# Replacements in a minibinder against an NlpC/P60 domain-containing protein

The target, an NlpC/P60 domain-containing protein: MPWHIVNPNTENWGYCKPEGFKLPYVGREFSHGVVDCYSLCRDWYRRELGLELRNYPRRDKWWEHGENLYLENFEKEGFRQIPIAELQRGDALLMQLVSPVPNHAAIYLGDQQVLHHVQGRLSSRDVYGGYYLKNTACALRHESR

The starting binder, 71 residues long: QAYERLRREYEEFLRRYPLTPAQRRELENFWNIYRESYEAYRAAGGNDAFDDIGFQNARETFEDKLRAVLA

Predicted complex (target, then binder):
């Protein structure tokens, strides 16, 4: 019967039952379309606010292929634009990082902090200002807030 | 090199200067963001010779917070 031990997670293999199975927000390795700026934001909203955002299929560098996923979909997900001066913890920031359209998203944590996953780095907190502020296309707040 | 130099200077500052609980909390918060951003860059193969834009911004912000305590 040793293989029955495997089965506490069969209702899910996805064995994310105990709190310890959640991926941490910081230290993630980047993988386009799987572990990226959007997947981090999805996890944050699900865990902190109970909001389930759609998982949009996305190819590597989709913004270079005429796609505009963030701007085309944020309203459908229940977000509205807000002024940068009104940022609060839990707002999202869309940025253009060397892109003709927004290709990066971060969560504002308050106190000049963001949580995000830039390609080529582990996910981390950063300071909202300088380069990231200059390249912000818009700030977004979910309608439930 | 720049990260280690600032780390040593910050440790020296903490030994010399009494901080209010609020000042300590703020400095520690921004130091931790800078360290976290630096480590994220380094773990991805970054070169210590040139700052990445991300952790350079975090470093400058921490330095400004430190200077504000001295004013």
């Amino acid at each position: 019967m040793p293989w029955h031990i495997v089965n506490p997670n069969t209702e899910n293999w996805g064995y994310c039952k105990p709190e310890g199975f959640k991926l941490p927000y910081v230290g993630r390795e980047f993988s386009h379309g799987v572990v990226d700026c959007y997947s981090l934001c999805r996890d944050w909203y699900r865990r902190e606010l109970g909001l389930e955002l759609r998982n949009y299929p996305r190819r590597d560098k989709w913004w270079e292929h005429g796609e505009n996923l963030y701007l085309e979909n944020f309203e459908k997900e229940g977000f509205r634009q807000i002024p940068i001066a009104e940022l609060q913890r839990g707002d999202a920031l869309l940025m253009q990082l060397v892109s003709p359209v927004p290709n990066h998203a971060a969560i504002y944590l308050g106190d000049q902090q963001v949580l995000h996953h830039v390609q080529g780095r582990l996910s981390s907190r950063d300071v909202y200002g300088g380069y990231y502020l200059k390249n912000t296309a818009c700030a977004l707040r979910h309608e439930s807030r | 090199q720049a990260y280690e130099r600032l780390r040593r200077e910050y440790e020296e500052f903490l030994r010399r200067y009494p901080l209010t609980p609020a000042q300590r909390r703020e400095l520690e918060n921004f130091w931790n963001i800078y360290r976290e951003s630096y480590e994220a860059y380094r773990a991805a193969g970054g070169n210590d010779a040139f700052d990445d834009i991300g952790f350079q911004n975090a470093r400058e912000t921490f330095e400004d917070k430190l200077r504000a305590v001295l004013a």

The site runs along the target's strand from Ser124 to Val127 and takes in Gln112 and Gln113, the loop residues Arg121 and Leu122, and Tyr131 in a helix. The binder meets it mainly with its second and third helices. Every structure and effect here is a computer prediction, untested by experiment.

Each round is compared with the parent sequence, the best design so far, which is initially the starting binder.

## Round 1

We begin with p.Glu36Phe, p.Ala44Ser and p.Ile53Met, which together are predicted to impair binding. In the parent sequence, binder Glu36 forms a salt bridge with the target's Arg125 and a hydrogen bond to its backbone, while Ala44 and Ile53 rest against target Arg121 and Tyr131. The variant has no reliable pose. Phenylalanine cannot supply glutamate's polar bonds, but any of the replacements could be responsible.

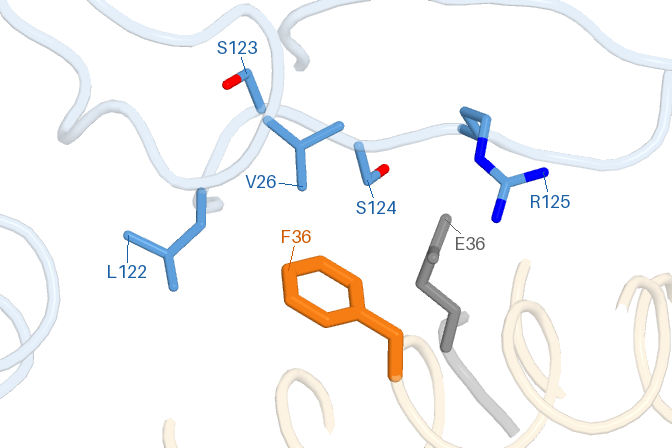
p.Glu36Phe near target Ser124 and Arg125, with the old side chain gray, the new one orange and target residues blue. In every panel, a dashed line is a polar contact in that particular model; the description keeps to bonds found in a majority of the models.

## Round 2

With p.Glu36Tyr alone, the modelled interaction gets much weaker. The binder cannot be placed with confidence. Tyrosine can form hydrogen bonds, but it is bulky and uncharged, so the likely inference is that target Arg125 prefers a carboxylate partner on helix 2.

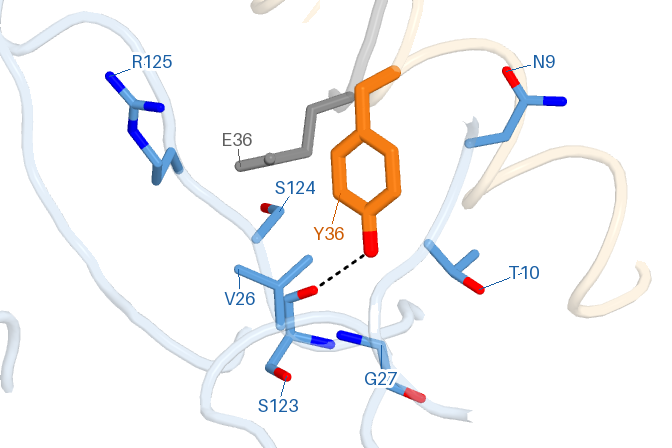
p.Glu36Tyr beside target Val26, Ser124 and Arg125.

## Round 3

The replacement p.Asp52Asn is predicted to be neutral, and the parent sequence stays. Asp52, in a binder loop, forms a salt bridge with target Arg121. Asparagine is similar in size, lacks the charge and makes no lasting contact. This salt bridge appears dispensable.

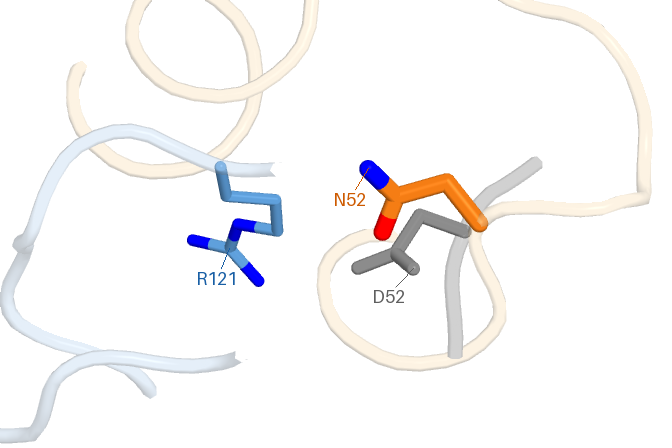
p.Asp52Asn near target Arg121, with the old binder laid onto the new pose.

## Round 4

Next come p.Ser37Asp, p.Ala43Met and p.Ala44Ile, and the variant falls far behind in the prediction. On binder helix 2, Ser37 hydrogen-bonds to target Arg121 and Asp126, Ala43 touches Leu122, and Ala44 touches Arg121. No dependable pose remains. An aspartate might repel target Asp126, and larger side chains might crowd the target's loop, but we cannot separate these effects.

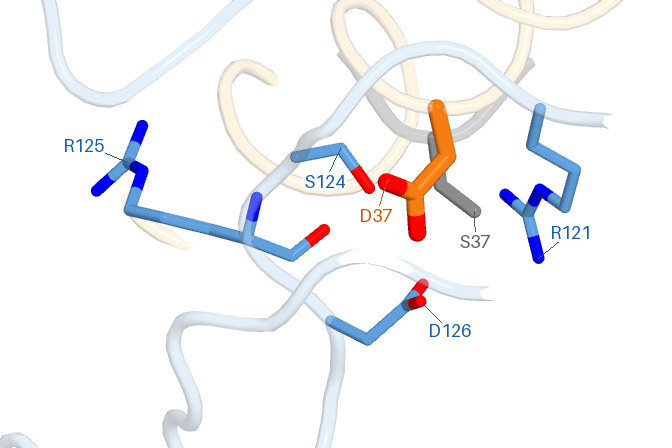
p.Ser37Asp among target Arg121, Arg125 and Asp126, with the variant laid onto the earlier pose.

## Round 5

The p.Asn57Arg variant is predicted to bind more weakly. Asn57, on binder helix 3, hydrogen-bonds to the backbone of target Val127. With arginine, the binder's position becomes uncertain. A short, neutral amide probably fits against this backbone in a way that a long, charged side chain cannot.

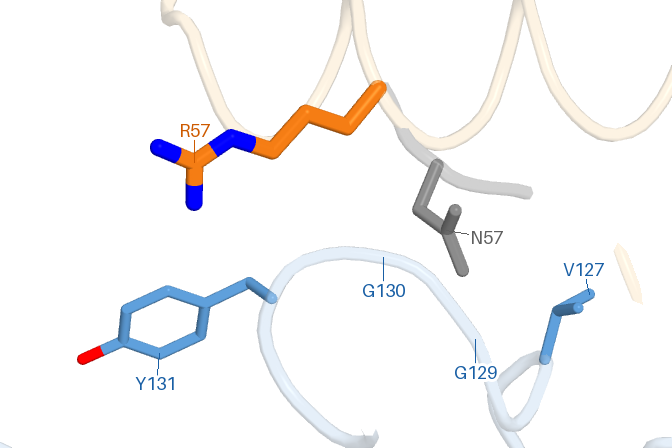
p.Asn57Arg near target Val127, Gly129 and Tyr131, with the variant laid onto the earlier pose.

## Round 6

With p.Tyr41Phe, predicted binding is essentially unchanged, so we keep the parent sequence. Either ring on binder helix 2 only grazes target Arg121, which suggests that the hydroxyl contributes little.

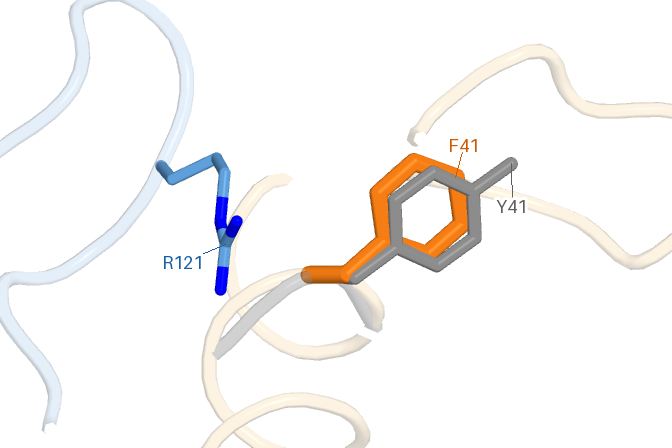
p.Tyr41Phe beside target Arg121.

## Round 7

The replacement p.Thr61Arg is predicted to be deleterious. Thr61, on binder helix 3, lies against target Val127, and the arginine variant yields no trustworthy arrangement. Compact threonine plausibly suits this hydrophobic neighbour better than a long, charged side chain does.

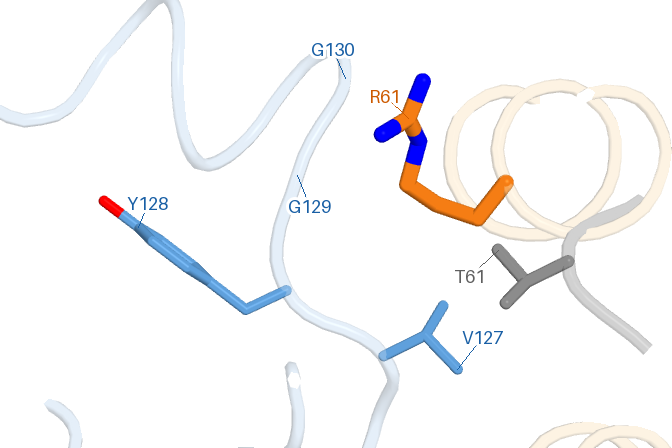
p.Thr61Arg near target Val127, Tyr128 and Gly130.

## Round 8

With p.Asp52Glu, the modelled interaction gets weaker. The binder keeps the charge that paired with target Arg121, yet its pose is no longer well defined. Since asparagine is tolerated here, side-chain length may matter more than charge in this binder loop.

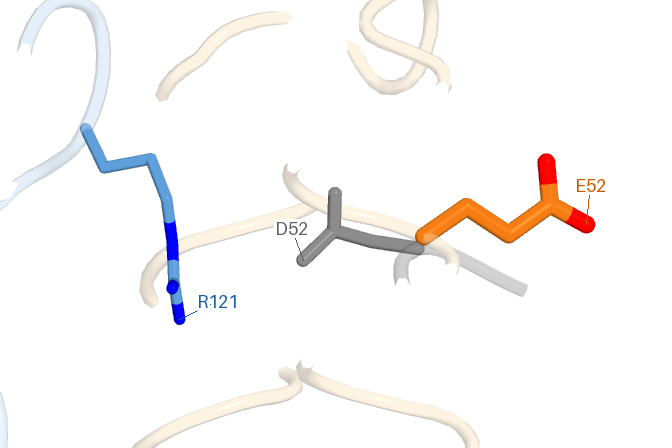
p.Asp52Glu beside target Arg121.

## Round 9

The p.Phe30Trp variant comes out level in the prediction and is not kept. Phe30, on binder helix 2, sits against target Gln112 and Val127. Tryptophan retains Val127 and trades Gln112 for Asp111 and Gln113. Elsewhere, binder Asn57 gains a hydrogen bond to the target's Gly129 backbone, while binder Lys65 loses its bond to Gln112. There seems to be room for a larger ring, with no net benefit.

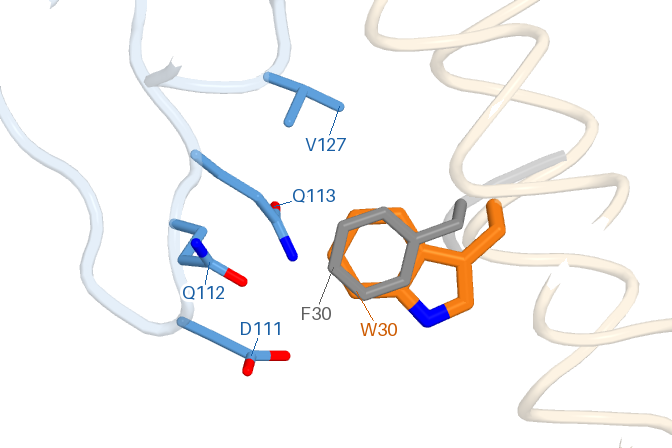
p.Phe30Trp among target Asp111, Gln112, Gln113 and Val127.

## Round 10

Together, p.Ala44Ser, p.Asn57His and p.Lys65Glu are predicted to impair binding severely. These binder positions supply packing against target Arg121, the bond to the Val127 backbone and the bond to Gln112, respectively. The variant has no convincing pose. Disturbing Asn57 would fit round 5, though the added hydroxyl at 44 or the charge reversal at 65 could also matter.

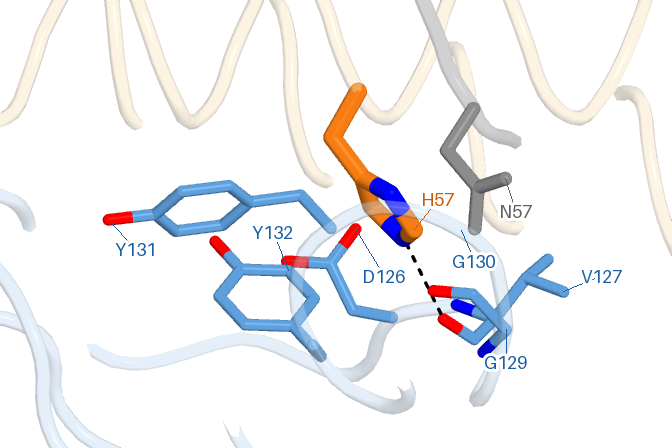
p.Asn57His near target Val127, Gly129, Tyr131 and Tyr132.

## Round 11

With p.Asn32Trp, p.Asn57Asp and p.Ala58Met, the binder is predicted to bind much more weakly. Its Asn32 and Ala58 only brush target Arg125 and Val127, and both give way to bulky residues. Aspartate at 57 keeps asparagine's shape but cannot donate a side-chain hydrogen bond to the target's backbone. That could contribute, although without a reliable pose the cause stays open.

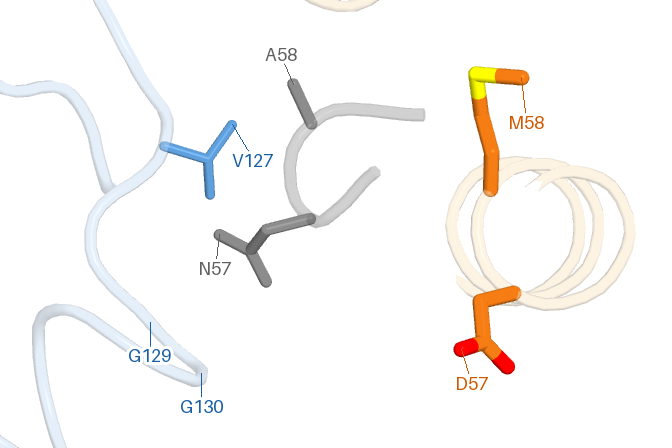
p.Asn57Asp and p.Ala58Met near target Val127, Gly129 and Gly130, with the variant laid onto the earlier pose.

## Round 12

The replacement p.Phe50Ile is predicted to improve binding, and this variant becomes the parent sequence. Neither side chain in this binder loop makes sustained contact with the target. Elsewhere, binder Asn57 and Ala58 settle against target Gly129 and Val127, while binder Ser37 loses its bond to Arg121. The loop may alter how helix 3 sits, but direct contacts do not explain the gain.

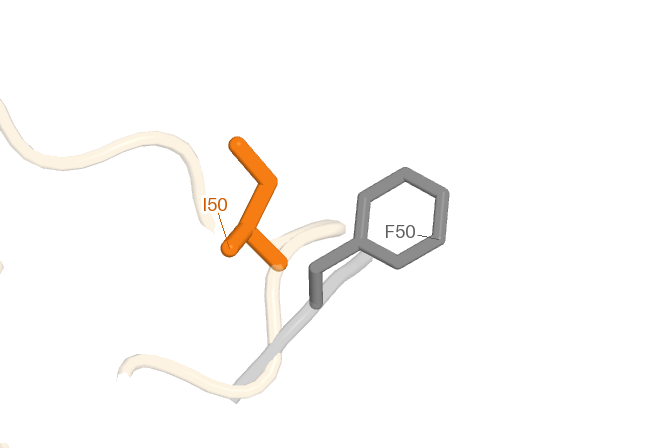
p.Phe50Ile, with no target residue close enough to be drawn.

## Round 13

Combining p.Phe30Gln, p.Ile33Glu and p.Glu36Ser makes the modelled interaction far weaker. Binder Phe30 covers target Gln112 and Val127, Ile33 lies across Gln113 and Arg125 through Val127, and Glu36 pairs with Arg125. No credible pose survives. The variant gives up hydrophobic packing and the salt bridge while putting an acid near target Asp126, and any of these could be costly.

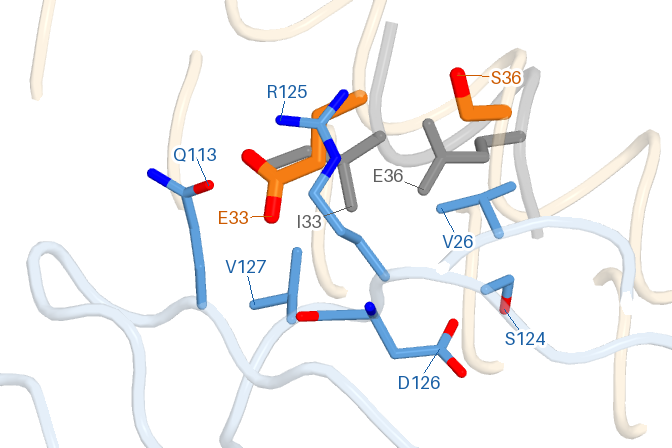
p.Ile33Glu and p.Glu36Ser near target Gln113, Arg125 and Asp126, with the variant laid onto the earlier pose.

## Round 14

With p.Tyr41Phe, p.Gln56Leu and p.Leu66Lys, the variant comes out far ahead in the prediction and becomes the parent sequence. Binder Phe41 now packs against target Arg121, where tyrosine made only glancing contact. On helix 3, Leu56 lightly touches target Tyr131, whereas glutamine had no persistent partner. Position 66 has none before or after.

Binder Asn29 gains a hydrogen bond to target Gln113, and Ser37 and Ala44 gain packing against Asp126 and Leu122. Meanwhile, binder Phe30 leaves target Gln112, and Glu36 loses contact with Val26 and its bond to the Arg125 backbone. Leucine may suit the nearby aromatic ring, and lysine may suit solvent, but neither is tested alone.

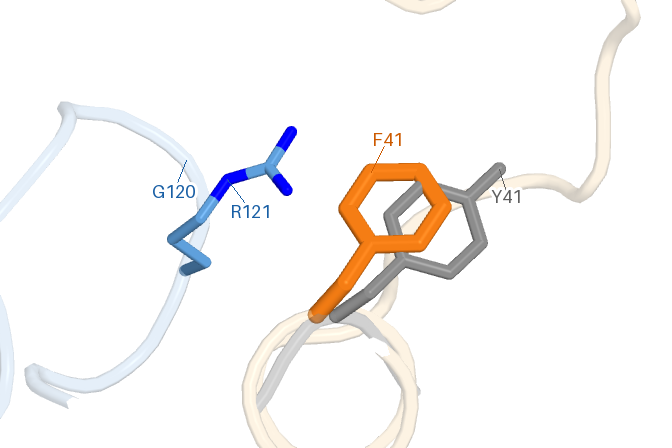
p.Tyr41Phe beside target Gly120 and Arg121.

## Round 15

The replacement p.Tyr34Val makes no real difference to predicted binding and is not carried forward. Both side chains on binder helix 2 merely skim target Val127. Binder Asn29 loses its bond to target Gln113, and Ser37 its packing against Asp126, so neither those contacts nor the ring seems essential.

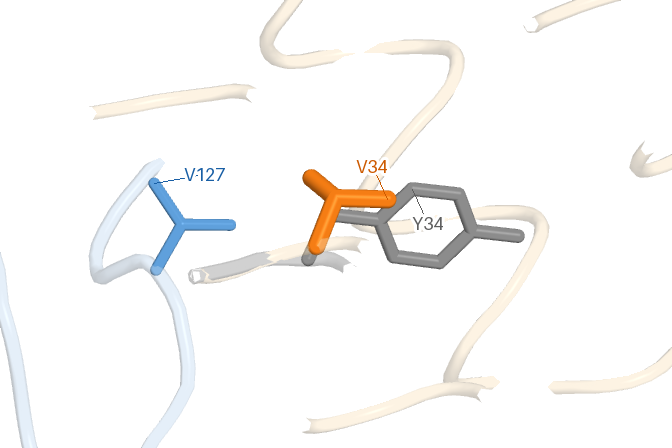
p.Tyr34Val near target Val127.

## Round 16

The set p.Ala44Gln, p.Asn57Tyr and p.Glu60Val is predicted to be strongly deleterious. Binder Ala44 nestles against target Arg121 and Leu122. Asn57 by now hydrogen-bonds to the target backbone at Val127, Tyr131 and Tyr132, while binder Glu60 bonds to the Tyr131 backbone and forms a salt bridge with Lys134. The variant's placement is unresolved. Disrupting this polar network is a plausible cause, as is crowding at 44.

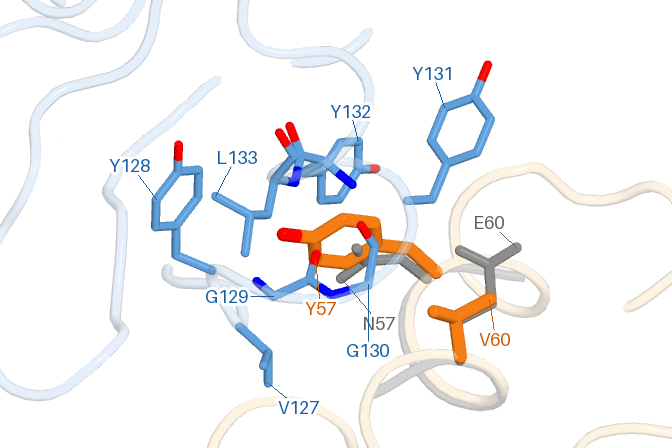
p.Asn57Tyr and p.Glu60Val near target Val127, Tyr131 and Tyr132, with the variant laid onto the earlier pose.

## Round 17

With p.Glu36Tyr, p.Ala43Phe and p.Leu56Asn, the binder is predicted to bind far more weakly. Its Tyr36 still lies against target Arg125, but the salt bridge is gone. Phe43 loses alanine's contact with target Leu122, and Asn56 loses leucine's light touch on Tyr131. Binder Glu26 and Ile53 pick up target Gln112 and Val118, while Asn29, Ile33 and Ser37 lose contacts with the target's strands. Round 2 suggests that the change at 36 accounts for at least part of the decline.

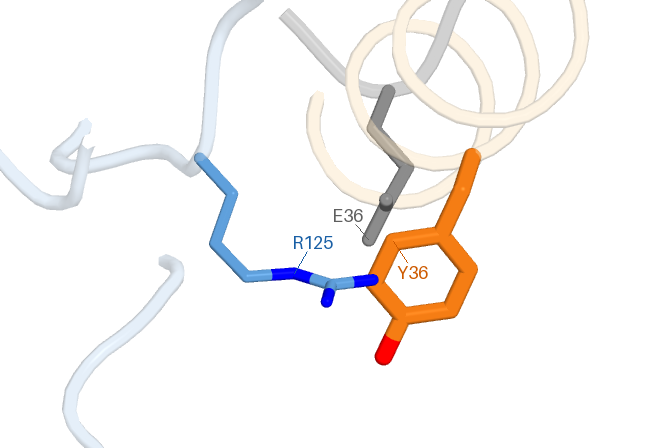
p.Glu36Tyr beside target Arg125.

## Round 18

The reversal p.Phe41Tyr is predicted to be neutral, so Phe41 stays. Both binder rings pack against target Arg121. With round 6, this suggests that the gain in round 14 comes from position 56, position 66 or both.

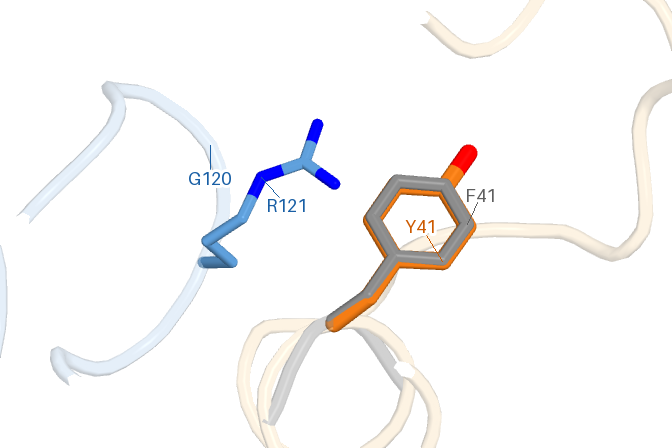
p.Phe41Tyr beside target Gly120 and Arg121.

## What this target wants

The best design comes from round 14 and carries p.Tyr41Phe, p.Phe50Ile, p.Gln56Leu and p.Leu66Lys. It has a confidently modelled interface and is predicted to bind much more tightly than the starting binder.

Its sequence: QAYERLRREYEEFLRRYPLTPAQRRELENFWNIYRESYEAFRAAGGNDAIDDIGFLNARETFEDKKRAVLA

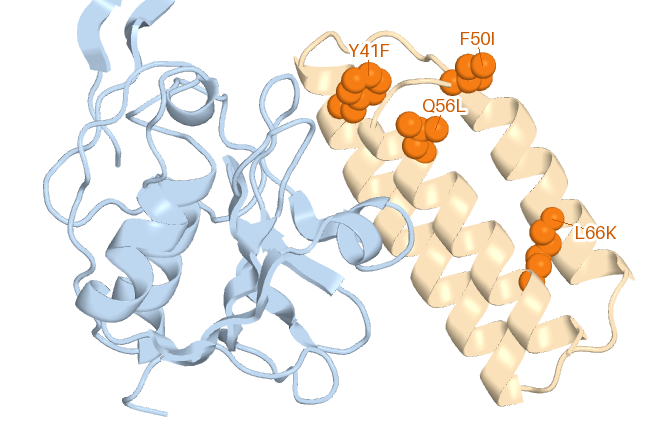
The final complex, with the target pale blue, the binder pale orange and side chains that differ from the start as orange spheres.

On binder helix 2, the predictions favor glutamate at 36, opposite target Arg125, and tolerate either phenylalanine or tryptophan at 30, against Val127. They also support hydrophobic Ile33 over the target's strands, and small residues at 37, 43 and 44 facing Asp126, Leu122 and Arg121, although these positions are only changed in combination.

On helix 3, they favor asparagine at 57, bonding to the target's backbone, and compact threonine at 61, beside Val127. Binder Ile53 against target Tyr131 and Tyr132, Glu60 pairing with Lys134, and Lys65 bonding to Gln112 also support the modelled interface, with their individual worth untested.

Outside the main contacts, the predictions favor isoleucine at binder position 50, and Leu56 and Lys66 as a pair. Position 34 accepts tyrosine or valine, 41 tyrosine or phenylalanine, and 52 aspartate or asparagine. They advise against an aromatic ring at 36, arginine at 57 or 61, and glutamate at 52.